Redesigning a minibinder for a DUF2383 domain protein

The surface this minibinder covers has two parts: a patch where helices lie side by side, mixing hydrophobic and charged side chains, and a neighboring stretch of loop. It belongs to a DUF2383 domain-containing protein from Hyphomonadaceae. All structures and binding effects here are model predictions, not experimental findings.

Target: MRLHIYALTAIAAPLALGACANAGLTNSEKAMASESTAEAPYLKTEVNELNKLTSIYIDAAALYKQAADIPDKNNGIKEMLLELHDYRNGEREVIQDRVIALGGDPATMGEALGTGHRTFTALRTAVDNDSEVAIEEVLRGEEYIRDELAKTAKTDLTPESAALIKKLQVSVNAEIKKLEAKDKAI

Starting binder, 89 residues: MSEAEKEKEEELREKARIFFKNNPEAEEEMFEIVKEAKKEAGGLSDEEFKKYALEVLKEKFGFFAAFLGPPLFEMMVLRILERVKEDEQ

A model of the two together, with the target as the first chain:
Amino acid sequence: MRLHIYALTAIAAPLALGACANAGLTNSEKAMASESTAEAPYLKTEVNELNKLTSIYIDAAALYKQAADIPDKNNGIKEMLLELHDYRNGEREVIQDRVIALGGDPATMGEALGTGHRTFTALRTAVDNDSEVAIEEVLRGEEYIRDELAKTAKTDLTPESAALIKKLQVSVNAEIKKLEAKDKAI
Amino acid sequence: MSEAEKEKEEELREKARIFFKNNPEAEEEMFEIVKEAKKEAGGLSDEEFKKYALEVLKEKFGFFAAFLGPPLFEMMVLRILERVKEDEQ
């Protein structure tokens, strides 16, 4: 899409500043350049952490959508699964946008080859044929995401990424509370 | 081991067998991951490697492993480890 071409013109201004540098750099200017070099591994680590989350969210969104196609006879979980799909899929996009803003390449596939693309019916054939999705299964999925978010929150993040992680934590904790309440009601 | 525990284990083993029968690409992917991990993890005892392989596979299949539940996923990993051992002869 040609709409992104104009974002690249903003990068040229820092290069022009570098071109004006002379042999008489001060110790402060040399230290600043050294700090810029030292920060490159920091951004790579942050991009890797966010892409790990992206892959998890791709897997979760896909599984929740497929699971919603399984009839819910007793626990009425289908609407919650569709809601979870919508949330995790939309949040995946926001995480990918943050990776792009950091200058990274966003992950577009789940963590494992092929397994994220299988129908939930195939996963179900390892268990009972007519099992509706158990609330405990969905709860374990959301708790996994919560735990991975907590790990990411402990890493060195830019302020915008840290704010994003906090918003994701609020979302997953709210859904866990809804699932726990529903589990107790049945 | 109690009789109830043996029956649960055999049930899980059968479920893992059926899962891999229906998802042969997943079995092959897990097998290749564990084989590669064994090359990198030289010097581990069988028990140490079992724990290492389980952690490697949990990281790669994380969300699915959590959703399926630890007992079934652990049995799936044990079947992969058995296959890796047979392949080594």
């Amino acid at each position: 899409m040609r709409l992104h071409i104009y974002a690249l013109t903003a990068i040229a201004a820092p290069l022009a500043l570098g071109a004006c540098a002379n042999a008489g750099l001060t110790n402060s200017e040399k230290a600043m350049a050294s700090e810029s070099t030292a920060e490159a591994p920091y951004l790579k680590t942050e991009v890797n952490e966010l892409n790990k989350l992206t892959s998890i969210y791709i897997d979760a969104a896909a599984l929740y959508k497929q699971a919603a196609d399984i009839p819910d006879k007793n626990n009425g979980i289908k609407e919650m699964l569709l809601e979870l799909h919508d949330y995790r899929n939309g949040e995946r996009e926001v995480i990918q946008d943050r990776v792009i803003a950091l200058g990274g390449d966003p992950a577009t596939m789940g963590e494992a080859l092929g397994t994220g693309h299988r129908t939930f019916t195939a996963l179900r054939t390892a268990v009972d044929n007519d099992s509706e999705v158990a609330i405990e299964e969905v709860l374990r999925g959301e708790e996994y995401i919560r735990d991975e978010l907590a790990k990411t929150a402990k890493t060195d993040l830019t302020p915008e990424s840290a704010a994003l992680i906090k918003k994701l934590q609020v979302s997953v904790n709210a859904e866990i509370k809804k699932l726990e309440a529903k589990d107790k009601a049945i | 081991m109690s009789e109830a525990e043996k029956e649960k284990e055999e049930e899980l083993r059968e479920k893992a067998r059926i899962f891999f029968k229906n998802n042969p690409e997943a079995e092959e992917e897990m097998f290749e991951i564990v084989k590669e991990a064994k090359k990198e993890a030289g010097g581990l005892s069988d028990e140490e490697f079992k724990k290492y392989a389980l952690e490697v596979l949990k990281e790669k299949f994380g969300f699915f492993a959590a959703f399926l539940g630890p007992p079934l996923f652990e049995m799936m990993v044990l079947r992969i480890l058995e296959r890796v051992k047979e392949d080594e002869q």

In the starting design, Phe63, Phe64, Ala66 and Phe67 on the binder's fourth helix face the target's helices, while the binder's first helix meets the loop around target Thr125. Each variant is made from the best design so far, the template, and compared with it.

With A66G, the binder ends up with worse predicted binding. Binder Ala66 rests against target Tyr144 and makes a backbone hydrogen bond to target Arg140, whereas glycine only grazes both. Losing the methyl group probably costs packing and loosens the helix.

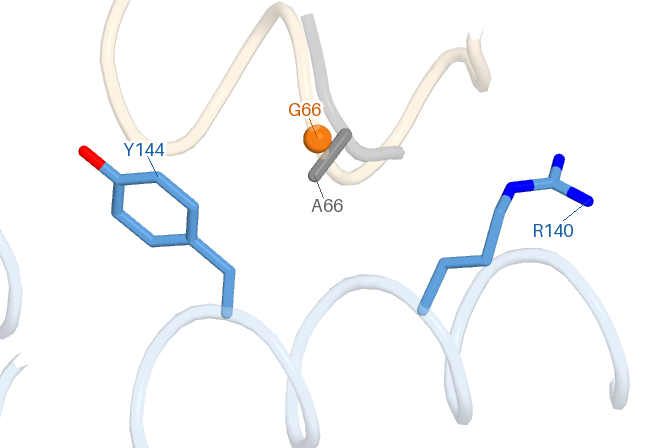
A66G near target Arg140 and Tyr144, with the old side chain gray, the new one orange and target residues blue. The close-ups each come from a single predicted structure, whose polar contacts are dashed; the discussion ignores those that don't recur across predictions.

Against the template, the E25Q variant ties on predicted affinity. This position on the binder's second helix trades a faint contact with target Arg118 for one with Thr115. Binder Ala26 and Met30 pick up target Leu113, without evident benefit, so the template stays.

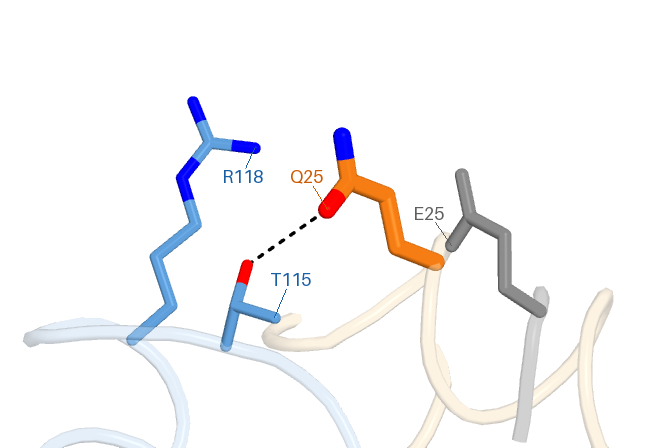
E25Q with target Thr115 and Arg118.

After A66Q and F67E together, predicted binding deteriorates sharply. The model cannot place the binder reliably. Binder Phe67 normally sits among target Leu63, Glu137 and Val138, where a carboxylate would plausibly dislike both the hydrophobic and the acidic neighbors, but glutamine at 66 may share the blame.

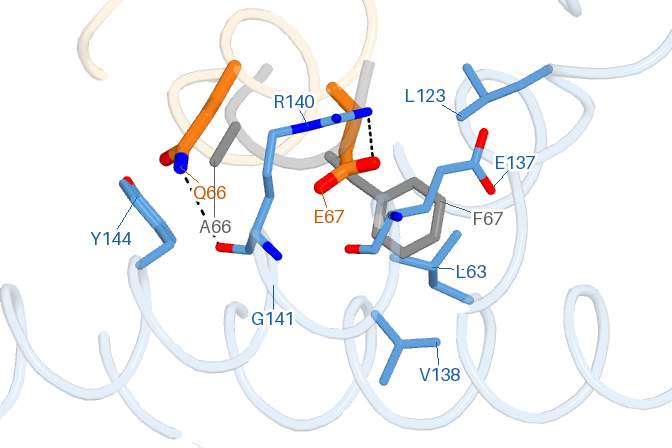
F67E and A66Q with target Leu63, Glu137, Val138, Arg140 and Tyr144.

For L68P, the predicted effect on binding is strongly unfavorable. Binder Leu68 only brushes target Arg140, yet the variant has no dependable pose. Proline lacks a backbone NH, so it probably distorts the helix that presents the neighboring contact residues.

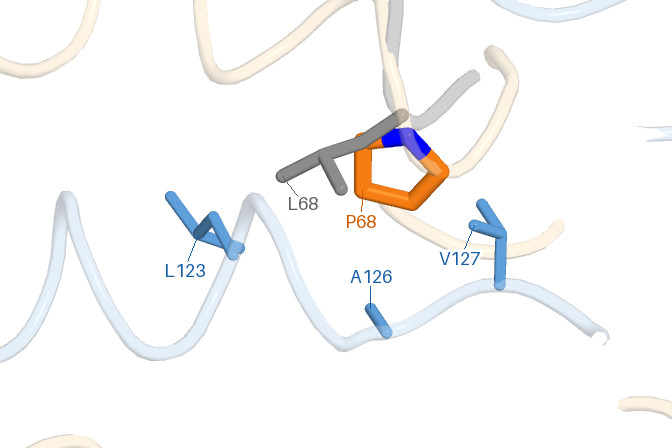
L68P with target Leu123, Ala126 and Val127.

For this binder, E59Q is predicted to be binding-neutral. Neither side chain at this third-helix position keeps in contact with the target, which would explain why the charge matters little. The mutation is not kept.

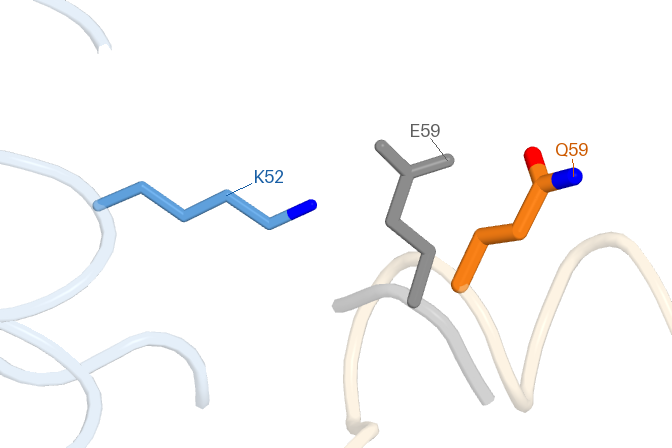
E59Q with target Lys52.

As for E25D with F63N, the binder is expected to bind far worse. No convincing pose emerges. Binder Glu25 is peripheral, but Phe63 nestles among target Asp59, Ala60, Leu63, Tyr64, Gly141, Tyr144 and Ile145. Putting a small polar amide in that largely hydrophobic pocket is the likelier cause, though the pair is not separated.

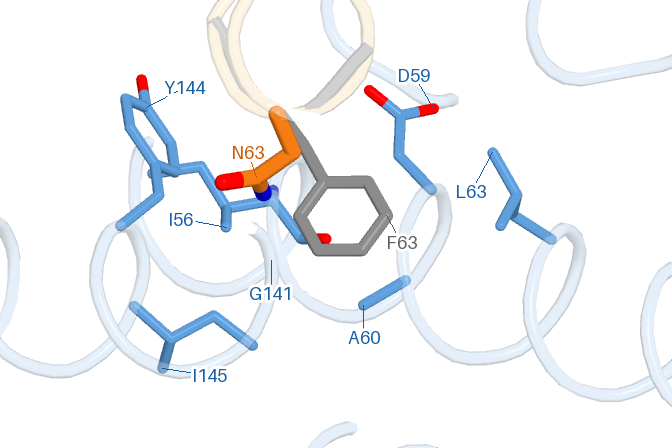
F63N laid onto the earlier design's pose, with target Ala60, Leu63, Gly141, Tyr144 and Ile145.

The variant carrying E29D and A66W loses heavily to the template on predicted affinity. Binder Asp29 gives up the light contacts glutamate had with the target loop. Binder Trp66 keeps target Tyr144 and adds packing and hydrogen bonding with Arg140. These contacts do not explain the drop, and neither mutation can be singled out.

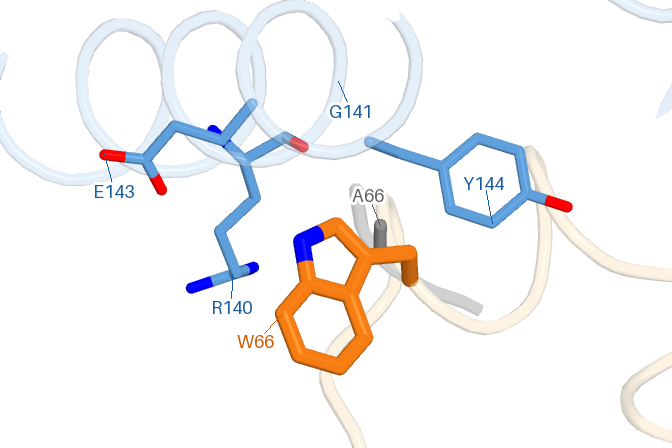
A66W with target Arg140, Gly141, Glu143 and Tyr144.

Predicted binding improves after N22E. Binder Asn22 hydrogen-bonds to target Thr125, while the longer glutamate lies against Ala122. Nearby, binder Lys15 gains hydrogen bonds to the backbone of target Val127 and Asp128, and binder Ile18 meets Thr125. The first helix may simply sit better along the loop. This variant becomes the template.

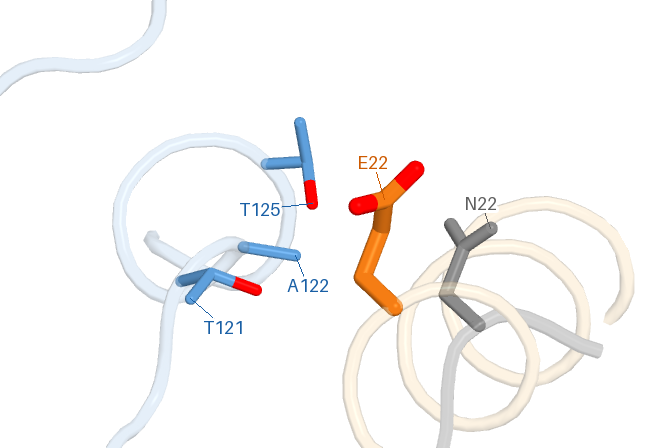
N22E with target Thr121, Ala122 and Thr125.

The computed verdict on E22F is unfavorable. The ring leans on target Thr125 instead of Ala122, binder Lys15 loses its new hydrogen bonds, and binder Phe19 comes off target Phe120. A bulky aromatic seems to disturb the fit along the loop, so Glu22 stays.

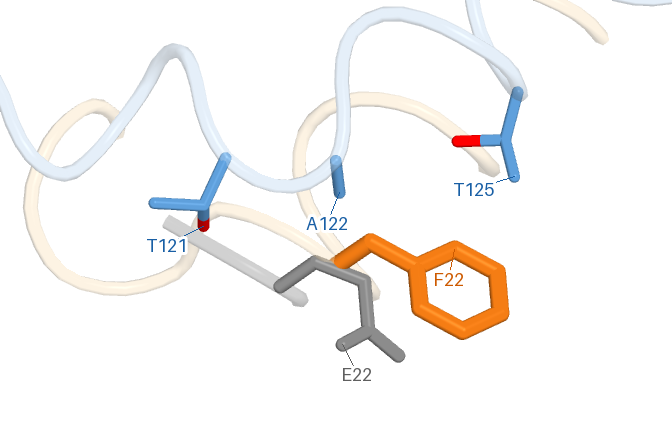
E22F with target Thr121, Ala122 and Thr125.

F64L is predicted to help binding. Binder Phe64 presses on target Leu63 and Phe120, whereas leucine only skims them, along with Ala112 and Leu123. The pose shifts: binder Phe19 and Asn23 reach target Leu123, and binder Lys15 swaps its backbone hydrogen bonds for a salt bridge with target Asp128. The smaller side chain may let the surrounding surfaces settle together. Leu64 joins Glu22 in the template.

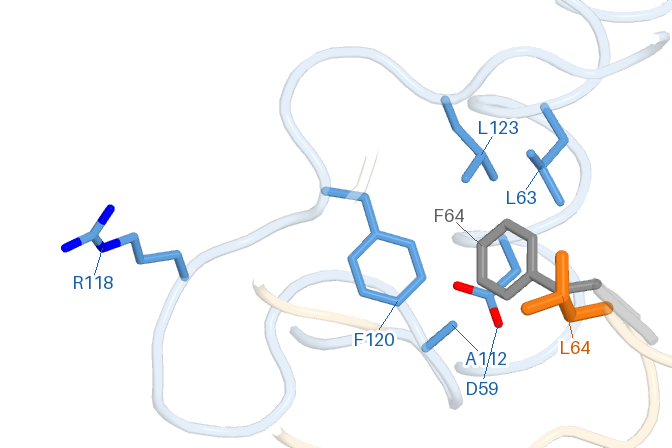
F64L with target Leu63, Ala112, Phe120 and Leu123.

With E25Y, modelled binding ends up worse. In the current template, binder Glu25 forms a salt bridge with target Arg118. Tyrosine exchanges it for packing on target Leu113 and Gly114, and binder Asn23 loses target Leu123. The charge pair may matter more now than when glutamine was tolerated in the earlier pose.

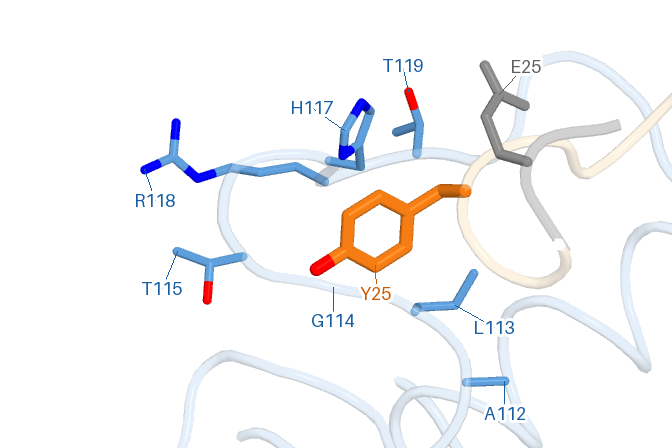
E25Y with target Leu113, Gly114 and Arg118.

Against the template, F63V with A66Y loses by a wide margin on predicted affinity. Of the pocket that binder Phe63 fills, valine reaches only target Asp59 and Tyr144, while binder Tyr66 repeats alanine's contacts. The pose moves and the Lys15 salt bridge breaks. An underfilled pocket is a plausible cause, but the tyrosine could contribute too.

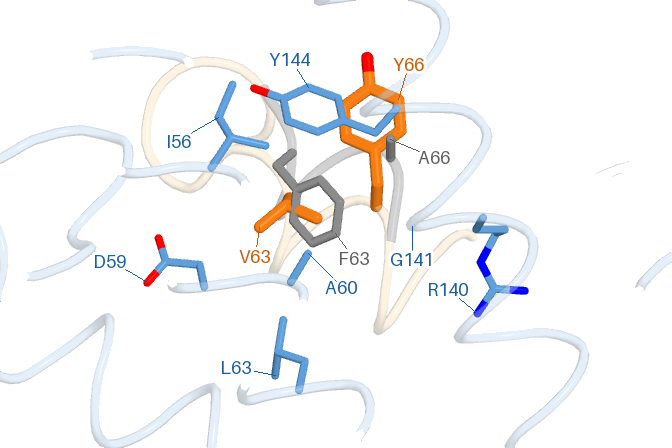
F63V and A66Y with target Asp59, Leu63, Arg140, Tyr144 and Ile145.

After A66E, predicted binding deteriorates. Glutamate keeps alanine's contacts and also lies against target Arg140, but no salt bridge appears. The binder shifts, its Phe19 and Asn23 leave target Leu123, and its Lys15 no longer pairs with target Asp128. Extra length here may nudge the whole binder out of place.

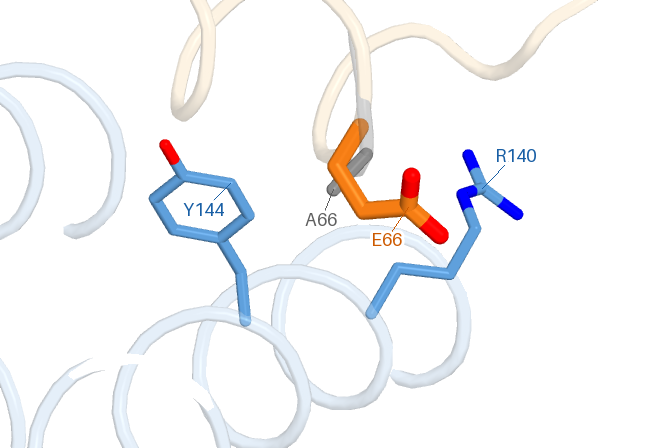
A66E with target Arg140 and Tyr144.

For E22I combined with G69I, the prediction is strongly unfavorable. Binder Ile22 sits more firmly on the loop than glutamate, at target Ala122 and Thr125, while binder Ile69, like glycine, hardly reaches the target. The pose changes, costing the Lys15 salt bridge and binder Phe67's contact with target Leu63. Branching at 69 could strain the binder's backbone, though either mutation may be responsible.

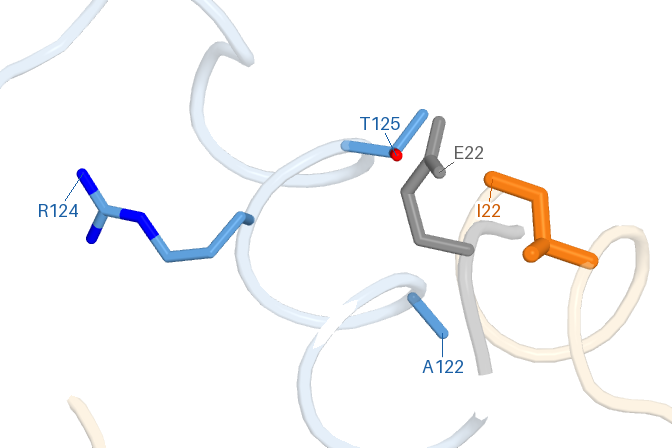
E22I with target Ala122, Arg124 and Thr125.

Together, M30F and F67Y are expected to help binding. Binder Met30 has no lasting target contact, but phenylalanine reaches target Phe120. Binder Tyr67 keeps the old ring's packing and adds a hydrogen bond to the backbone of target Leu63. Binder Glu25, Ile33 and Lys60 also gain loop contacts, although the Lys15 salt bridge goes. Both mutations make chemical sense, neither is tested alone, and both enter the template.

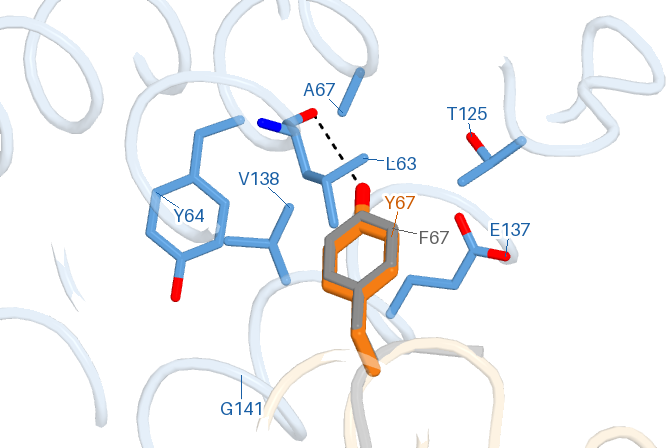
F67Y with target Leu63, Tyr64, Glu137 and Val138.

As for E32D, the binder is predicted to bind about as well as before. Neither acid stays in touch with the target, and a new contact between binder Glu22 and target Val127 makes no evident difference. The template is unchanged.

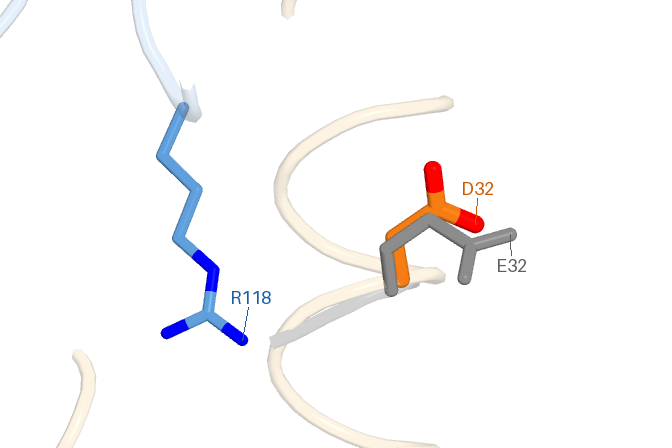
E32D with target Arg118.

The best design overall carries N22E, M30F, F64L and F67Y. Its predicted binding is far better than the starting design's, and its interface is modelled with confidence.

Final binder: MSEAEKEKEEELREKARIFFKENPEAEEEFFEIVKEAKKEAGGLSDEEFKKYALEVLKEKFGFLAAYLGPPLFEMMVLRILERVKEDEQ

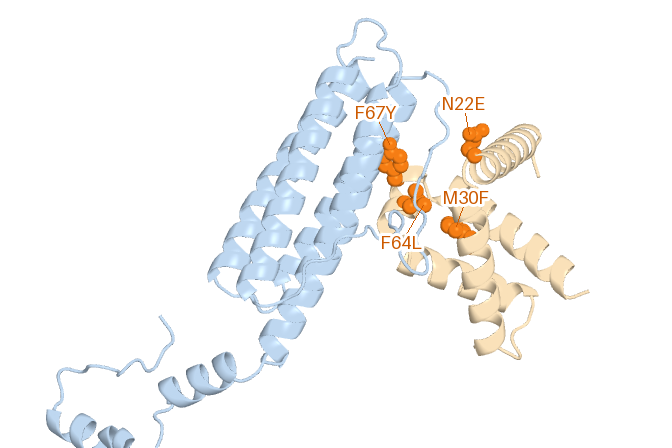
The final complex, with the target pale blue, the binder pale orange and side chains that differ from the start as orange spheres.

On this target, the predictions favor an intact fourth helix carrying aromatic side chains at binder positions 63 and 67. Phe63 fills the pocket around target Leu63, Tyr144 and Ile145, and Tyr67 lies against target Tyr64, Glu137 and Val138 while hydrogen-bonding to the Leu63 backbone. These preferences are inferred from contacts and paired mutations. Single mutations support alanine at binder position 66, beside target Arg140 and Tyr144, and leucine over phenylalanine at 64.

Along the loop, the favored design surrounds target Phe120 with binder Glu25, Ala26, Glu29, Phe30 and Phe61, and covers target Leu123 with binder Phe19, Asn23 and Leu64. Binder Gly62, Phe63 and Lys60 hydrogen-bond to target Glu111. Glutamate is the preferred residue at binder position 22, perhaps indirectly, since it is not a main contact in the final pose.

The predictions argue against proline at binder position 68, glycine or glutamate at 66, and aromatics at 22 or 25. More tentatively, they disfavor shrinking Phe63, charging position 67 or adding bulk at 66. Conservative swaps at binder positions 32 and 59, which lack steady target contact, are expected to change little.